# Residue swaps in a nanobody modelled against SoxY

Target, the thiosulfate oxidation carrier protein SoxY from an unclassified Bradyrhizobium (possibly a single domain): MDLVKQLTGKTPTASDRLHLVMPRSFPNGYTVPLTLAIDSPMTEADHVRHVSVLAPRNPLIEVATFHFLPQRSEPRVSTRIRLAEPQYVLAMAEMNDGTLLMTETWVEVATNGCK

Starting binder, a 126-residue nanobody (VHH): QVQLQESGGGLVQAGGSLTLSCAVSGLISRINAMGWFRQAPGKEREFVAAIRLEFGILYYTDSVKGRFTISRDNAKNTVFLQMNSLKPEDTAVYYCAALRPRPGSSVRNRDEYDYWGQGTQVTVSS

The predicted pose of the binder on its target:
């Protein structure tokens, strides 16, 4: 199943411009740290519009969406999310020109995470 | 118990195009990613492109970005590599490979792949 294509109508390519930093292993799935950063000057000509975080093994796959405004927002988020089980966490950024950036990272967590 | 069979290799002039195919049979439900690797004479087998099947994410080595496209046809259990704007440096034996799910596996790392095809020769003349 092409989850991202089903959600967006696009086939995503992995990108070095989108950074998803999470611990390789965390003792529980309730409050796993997450940092997102996008390489962008955040001008009207070049900015990120939003970033979605997906956890395909969670009951609710779309965990969060963060919106950014050019010249007002830093292209960076630090937060915590719930992971139901060990999985690849996906980050997906839409740039102002419609380009879809994607990255993934593996996170080990205890198996009785969020519901 | 997964079998991979490449096809579509051949001789092509620089600037030309080829489409490689990889037919997949056997225990297909146990494949998490499909990749293309290549090996030029005297060099190590190197990563070219991959698709993580669960999520549909595409990966490319830098030297082929914008020229090569990996895709798949779920109905036919086939993975493709469309190669455009071919250069003599693309000359190699191209291998299709399949990766079973493993925690933290990298689609770019040839040592992570469990199943390999026999390879198909691509030769790009100047």
């Amino acid at each position: 199943m092409d989850l991202v294509k089903q959600l967006t109508g696009k086939t995503p390519t992995a990108s070095d411009r989108l950074h998803l930093v999470m611990p390789r292993s965390f003792p529980n799935g309730y409050t796993v740290p997450l940092t997102l950063a996008i390489d962008s000057p955040m001008t009207e000509a070049d900015h990120v519009r939003h970033v979605s975080v997906l956890a395909p093994r969670n009951p609710l796959i779309e965990v969060a969406t963060f919106h950014f405004l050019p010249q007002r927002s830093e292209p960076r988020v630090s937060t915590r999310i719930r992971l139901a089980e060990p999985q690849y966490v996906l980050a997906m950024a839409e740039m102002n020109d419609g380009t879809l950036l994607m990255t993934e990272t593996w996170v080990e967590v205890a198996t009785n995470g969020c519901k | 118990q997964v079998q991979l069979q490449e096809s579509g290799g051949g001789l092509v002039q620089a600037g030309g195009s080829l489409t490689l195919s990889c037919a997949v049979s056997g225990l297909i439900s146990r494949i998490n990613a499909m990749g293309w690797f290549r090996q030029a004479p005297g060099k190590e087998r190197e990563f070219v492109a991959a698709i993580r099947l669960e999520f549909g994410i595409l990966y490319y080595t830098d030297s082929v970005k914008g020229r090569f496209t990996i895709s798949r046809d779920n109905a036919k259990n086939t993975v493709f590599l469309q190669m455009n704007s071919l250069k003599p440096e693309d000359t190699a034996v191209y291998y299709c490979a399949a990766l079973r799910p493993r925690p933290g596996s990298s689609v770019r790392n040839r040592d992570e792949y469990d199943y390999w095809g026999q390879g198909t020769q691509v030769t790009v003349s100047s």

The site combines SoxY strands bearing Tyr88, Leu90, Met102, Glu104 and Trp106 with nearby loops. The nanobody's CDR2 supplies most of the starting contacts: its Arg52 forms a salt bridge with target Glu104 and a hydrogen bond with Tyr88, while its Leu58 pairs backbone to backbone with target Pro12 and Ala14. CDR3 reaches target Tyr88 and Trp106.

All structures and effects described here come from computation, not from experiment. Numbering runs sequentially along each chain and follows no antibody scheme. Each candidate is built from, and compared with, the working design, meaning the best design so far.

## 1. Proline 103 to leucine

Following the swap of proline 103 to leucine, the complex shows severely impaired predicted binding. Binder Pro103, in CDR3, rests against target Trp106, whereas the leucine variant cannot be placed reliably on the target. Proline both offers a compact ring to the tryptophan and restricts the backbone, so a flexible replacement may cost the loop its shape. The starting design is retained.

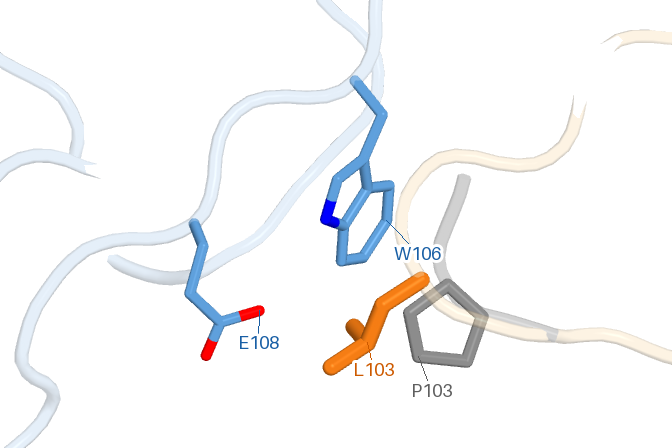
Proline 103 to leucine beside target Trp106 and Glu108, with the old side chain in gray, the new one in orange and target residues in blue. Dashes in these pictures mark polar contacts in a single prediction; the discussion ignores those that don't recur across predictions.

## 2. Glycine 56 to serine

Under the glycine 56 to serine variant, interaction with the target is predicted to be disfavoured. Binder Gly56, in CDR2, only grazes target Asp2, Thr11 and Pro12. Serine adds a short polar side chain, but the resulting complex is too uncertain to show why it fares worse. The swap is dropped.

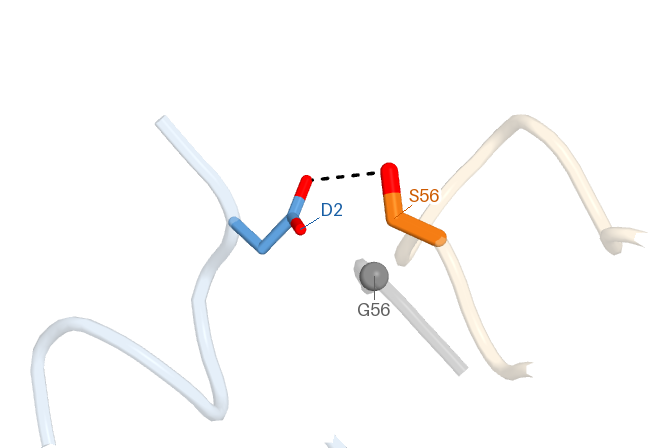
Glycine 56 to serine, shown with target Asp2.

## 3. Glycine 104 to valine

With glycine 104 changed to valine, modelled binding is about the same as for the working design. This CDR3 glycine lies at the fringe of target Arg24, Tyr88 and Trp106. Valine forms a backbone hydrogen bond to Tyr88, while binder Phe55 loses its contact with that same tyrosine. The gain and loss may offset each other, and glycine stays.

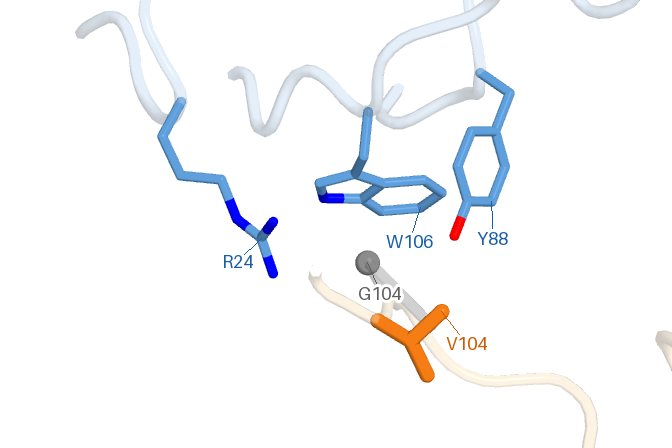
Glycine 104 to valine among target Arg24, Tyr88 and Trp106.

## 4. Tyrosine 59 to histidine

Tyrosine 59 to histidine is predicted to be an affinity-reducing change. Binder Tyr59, in CDR2, lies against target Ala14 and hydrogen-bonds to target Glu104. No dependable binding geometry emerges with histidine, whose shorter side chain plausibly cannot serve both partners at once. Tyrosine is kept.

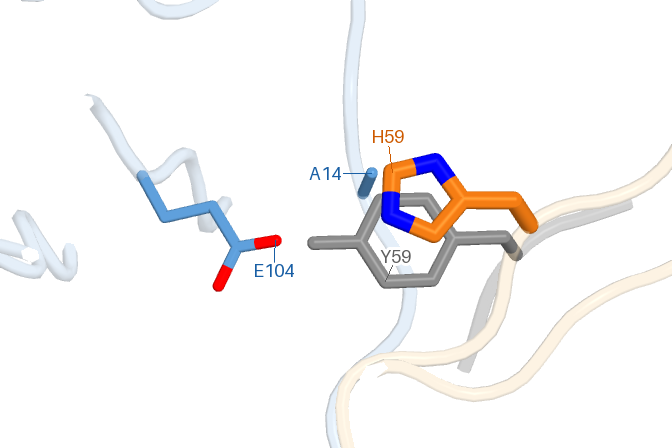
Tyrosine 59 to histidine near target Ala14 and Glu104.

## 5. Glycine 56 to asparagine

For glycine 56 to asparagine, the computed binding outlook is positive. Where glycine scarcely meets the target, binder Asn56 makes a hydrogen bond to target Asp2. Its amide is a good donor for a carboxylate and extends further than the serine hydroxyl, which may explain why the two polar swaps differ. The improvement comes even though binder Glu54 loses a salt bridge with target Arg57. This candidate becomes the working design.

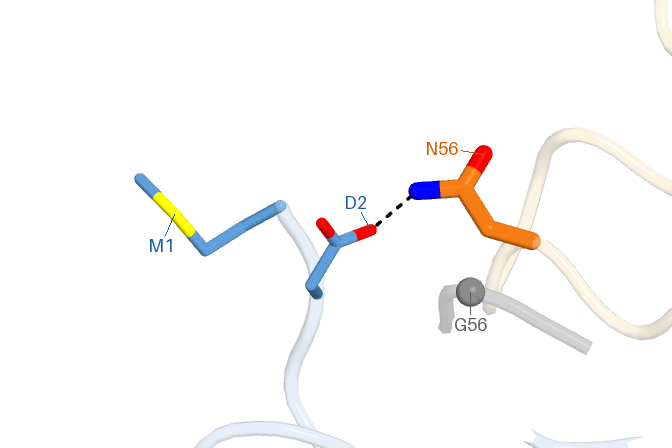
Glycine 56 to asparagine beside target Met1 and Asp2.

## 6. Asparagine 32 to leucine and serine 105 to lysine

With asparagine 32 changed to leucine and serine 105 to lysine, the interface is expected to become much weaker. In the working design, binder Asn32 in CDR1 and Ser105 in CDR3 each make only glancing contact with target Tyr88. The double variant has no trustworthy placement. Larger side chains could crowd the tyrosine, but neither swap is tested alone, so the loss cannot be assigned to one. Both are discarded.

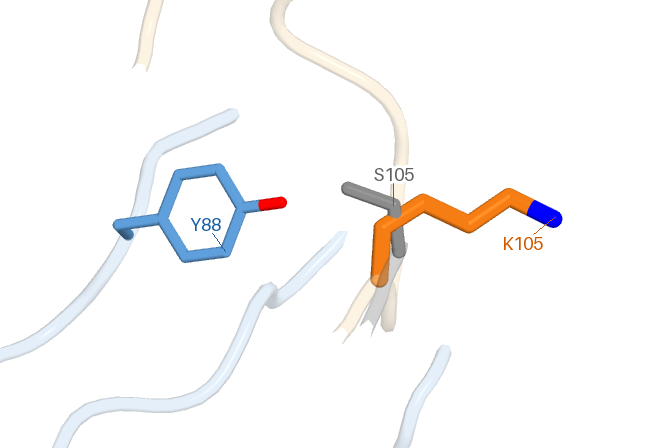
Serine 105 to lysine, shown with target Tyr88.

## 7. Glutamate 54 to tyrosine

After the swap of glutamate 54 to tyrosine, modelled binding is sharply impaired. Binder Glu54, in CDR2, sits against target Tyr88 in the working design, and the variant fails to settle convincingly on the target. Tyrosine removes a negative charge near target Arg57 and adds a bulky ring, either of which could be unfavourable. Glutamate remains.

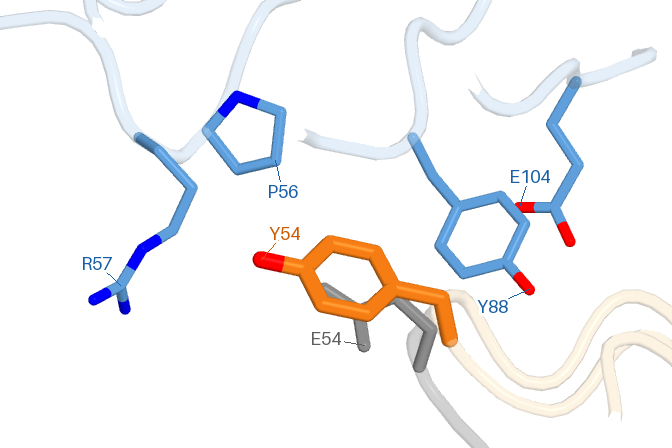
Glutamate 54 to tyrosine among target Pro56, Arg57, Tyr88 and Glu104.

## 8. Isoleucine 57 to valine

The isoleucine 57 to valine variant is predicted to disfavour interaction with the target. Both side chains at this CDR2 position contact target Pro12, Ala14 and Glu104, so the partners alone do not explain the decline. Valine is one carbon smaller and probably fills the space between target loop and strand less completely. The salt bridge from binder Glu54 to target Arg57 returns without rescuing the candidate, which is set aside.

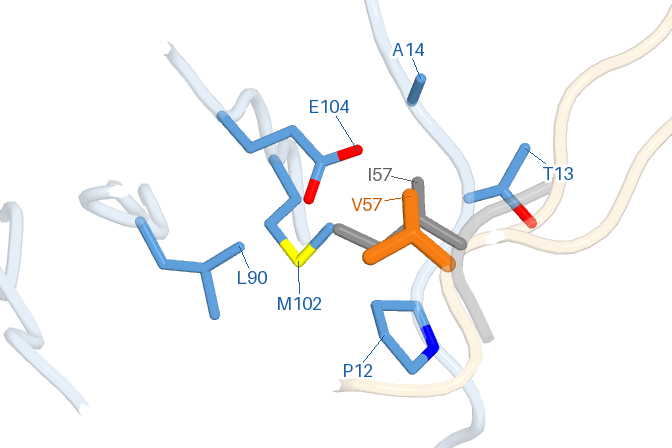
Isoleucine 57 to valine, surrounded by target Pro12, Thr13, Ala14, Leu90, Met102 and Glu104.

## 9. Proline 103 to glutamate

With proline 103 changed to glutamate, predicted binding is far weaker than for the working design. The proline's contact with target Trp106 gives way to a complex that cannot be modelled with confidence. A carboxylate is a poor partner for an aromatic face and might be repelled by target Glu108. Since uncharged leucine also fails here, however, loss of the proline ring is the simpler inference. Proline is retained.

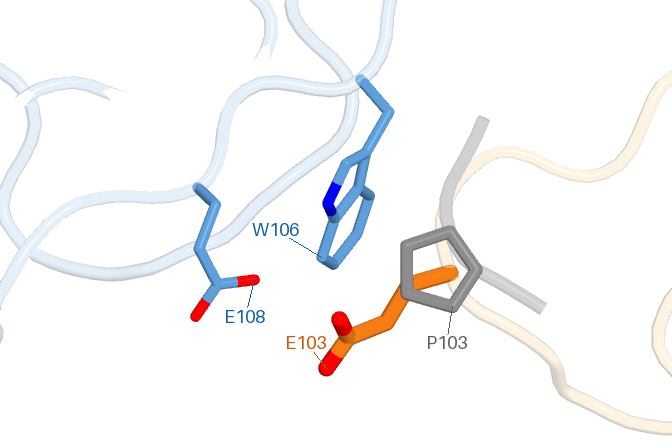
Proline 103 to glutamate beside target Trp106 and Glu108.

## 10. Isoleucine 57 to methionine

Isoleucine 57 to methionine is computed to be a strongly affinity-enhancing change. Binder Met57 keeps the contacts with target Pro12, Ala14 and Glu104 and adds Thr13, Met102 and Thr103. Binder Phe55 also comes to lie against target Glu104. The longer, unbranched side chain appears to fit between loop and strand more fully, consistent with the decline seen for the shorter valine. The working design now carries Asn56 and Met57.

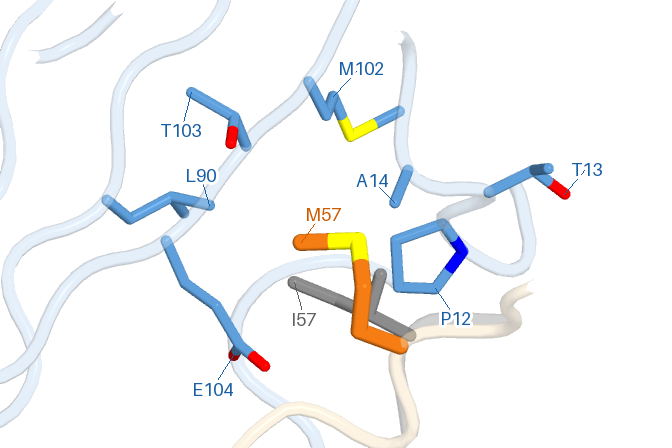
Isoleucine 57 to methionine, surrounded by target Pro12, Thr13, Ala14, Leu90, Met102, Thr103 and Glu104.

## 11. Proline 103 to leucine, with Asn56 and Met57

On this background, the predicted binding outlook for proline 103 to leucine is negative. Binder Pro103 here contacts target Trp106 and makes a backbone hydrogen bond to target Arg24. Leucine touches Arg24, Trp106 and Glu108 but lacks that bond, while binder Asn32 gains contact and a hydrogen bond with target Tyr88. The extra contacts do not compensate, again suggesting that the backbone shape set by proline matters more than added hydrophobic surface. The swap is not adopted.

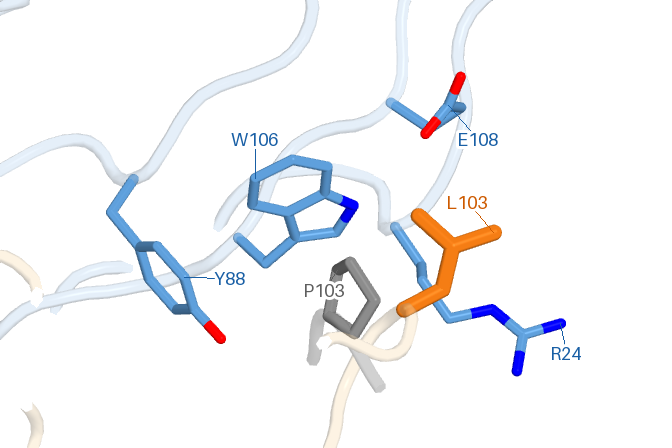
Proline 103 to leucine among target Arg24, Tyr88, Trp106 and Glu108.

## 12. Glutamate 54 to tyrosine, with Asn56 and Met57

Under glutamate 54 to tyrosine, the modelled interface becomes much weaker. This time the variant can be placed, and binder Tyr54 lies against target Tyr88 just as glutamate does. The contacts therefore leave the loss unexplained, although its recurrence on a second background argues against tyrosine here. The working design is unchanged.

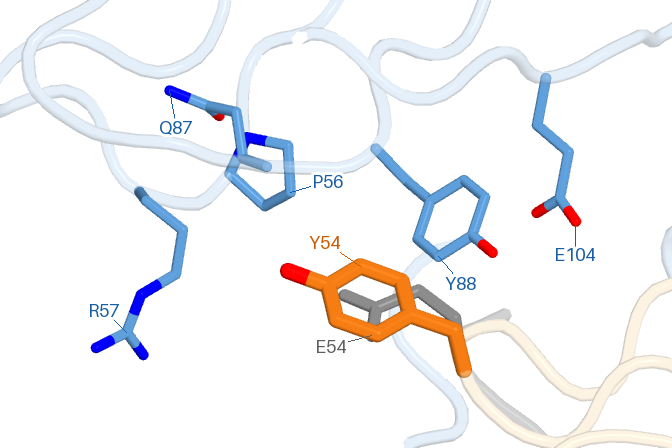
Glutamate 54 to tyrosine among target Pro56, Arg57, Gln87, Tyr88 and Glu104.

## 13. Arginine 100 to valine and proline 103 to leucine

Following the swaps of arginine 100 to valine and proline 103 to leucine, the complex shows greatly impaired predicted binding. Binder Arg100, in CDR3, has no persistent target partner, whereas Pro103 engages target Arg24 and Trp106. The double variant yields no reliable arrangement. Leucine alone does less harm on this background, so valine may add to the damage, perhaps by disturbing the loop. Neither swap is kept.

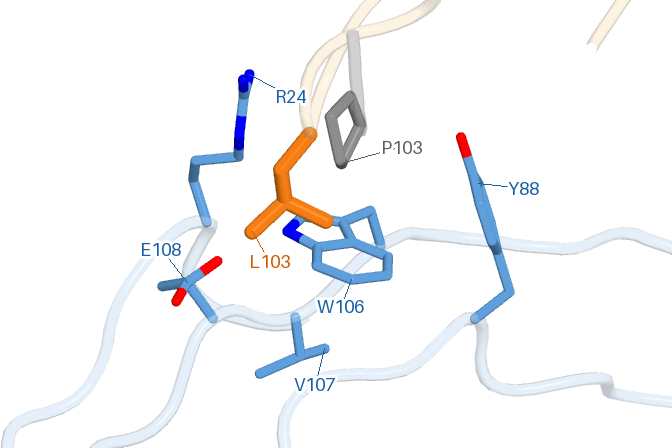
Proline 103 to leucine, with the variant laid onto the earlier design's pose, near target Arg24, Tyr88, Trp106, Val107 and Glu108.

## 14. Asparagine 56 to proline

Under the asparagine 56 to proline variant, interaction with the target is expected to be strongly disfavoured. Proline still touches target Asp2 but cannot donate the hydrogen bond that asparagine provides. Its neighbours also lose contacts: binder Glu54 with target Tyr88, binder Phe55 with target Pro56, and binder Met57 with target Thr13. This spread suggests that the rigid ring distorts CDR2. The salt bridge from binder Glu54 to target Arg57 reappears, again without a net benefit, and asparagine stays.

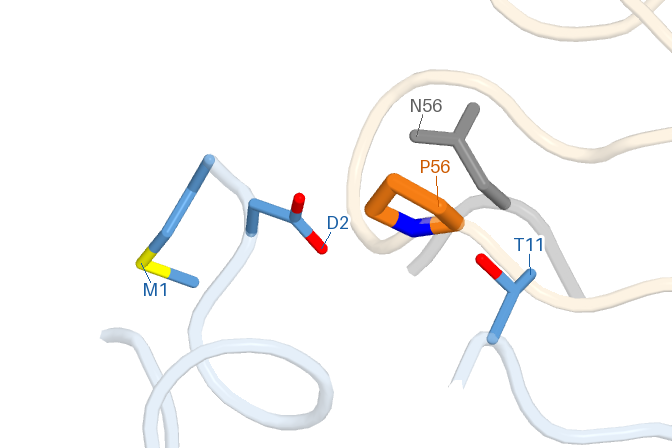
Asparagine 56 to proline beside target Met1, Asp2 and Thr11.

## 15. Proline 101 to glycine and aspartate 114 to asparagine

With proline 101 changed to glycine and aspartate 114 to asparagine, predicted binding is stronger than for the working design. Neither CDR3 position holds a steady contact with the target before or after, so contacts do not account for the gain. Greater backbone freedom or the removal of a negative charge could help the loop settle, but the two effects are not separated. Both swaps are carried forward.

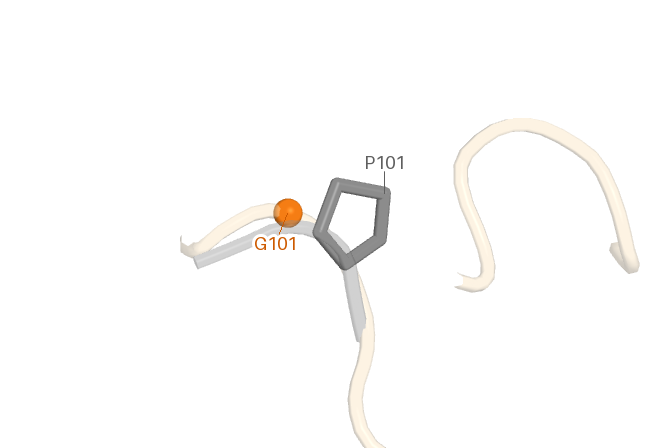
Proline 101 to glycine, with no target residue close enough to be drawn.

## The resulting design and what SoxY favours

The best design overall carries Asn56, Met57, Gly101 and Asn114. Its modelled interface is confident, and its predicted binding is far better than that of the starting nanobody.

Final sequence: QVQLQESGGGLVQAGGSLTLSCAVSGLISRINAMGWFRQAPGKEREFVAAIRLEFNMLYYTDSVKGRFTISRDNAKNTVFLQMNSLKPEDTAVYYCAALRGRPGSSVRNRDEYNYWGQGTQVTVSS

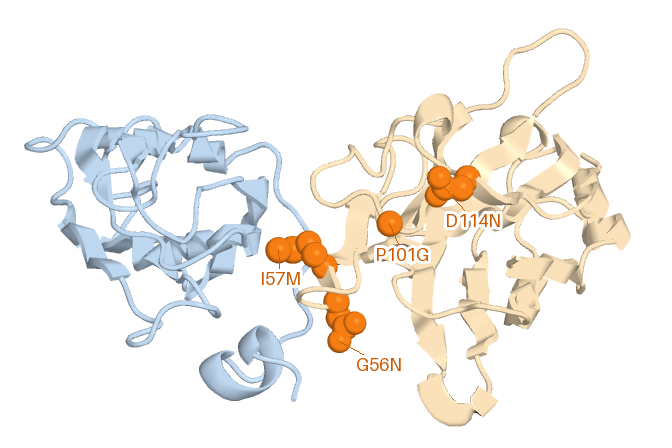
The whole final complex, with the target in pale blue, the binder in pale orange and side chains that differ from the start as orange spheres.

The predictions favour an interface carried mainly by CDR2. Binder position 57 prefers a long, flexible hydrophobic side chain such as methionine, spanning target Pro12 to Ala14 and Met102 to Glu104. Position 56 does best with asparagine, which hydrogen-bonds to target Asp2. Tyrosine is preferred to histidine at 59, and glutamate to tyrosine at 54, although the salt bridge to target Arg57 appears dispensable.

Other binder residues contribute in the final model but are never varied. Arg52 engages target Tyr88 and Glu104, Leu58 pairs with the target backbone, and Phe55 contacts a largely hydrophobic patch that includes target Leu3, Val4, Pro56, Tyr88 and Leu90. In the framework, Tyr60 meets target Thr13, and Lys65 forms a salt bridge with target Asp16, close to the like charge of binder Asp62.

In CDR3, the predictions favour proline at 103 against target Trp106 and Arg24, tolerate valine at 104, and support Gly101 and Asn114 as a pair. They advise against leucine or glutamate at 103, serine or proline at 56, a smaller side chain at 57, and the combination of Leu32 with Lys105.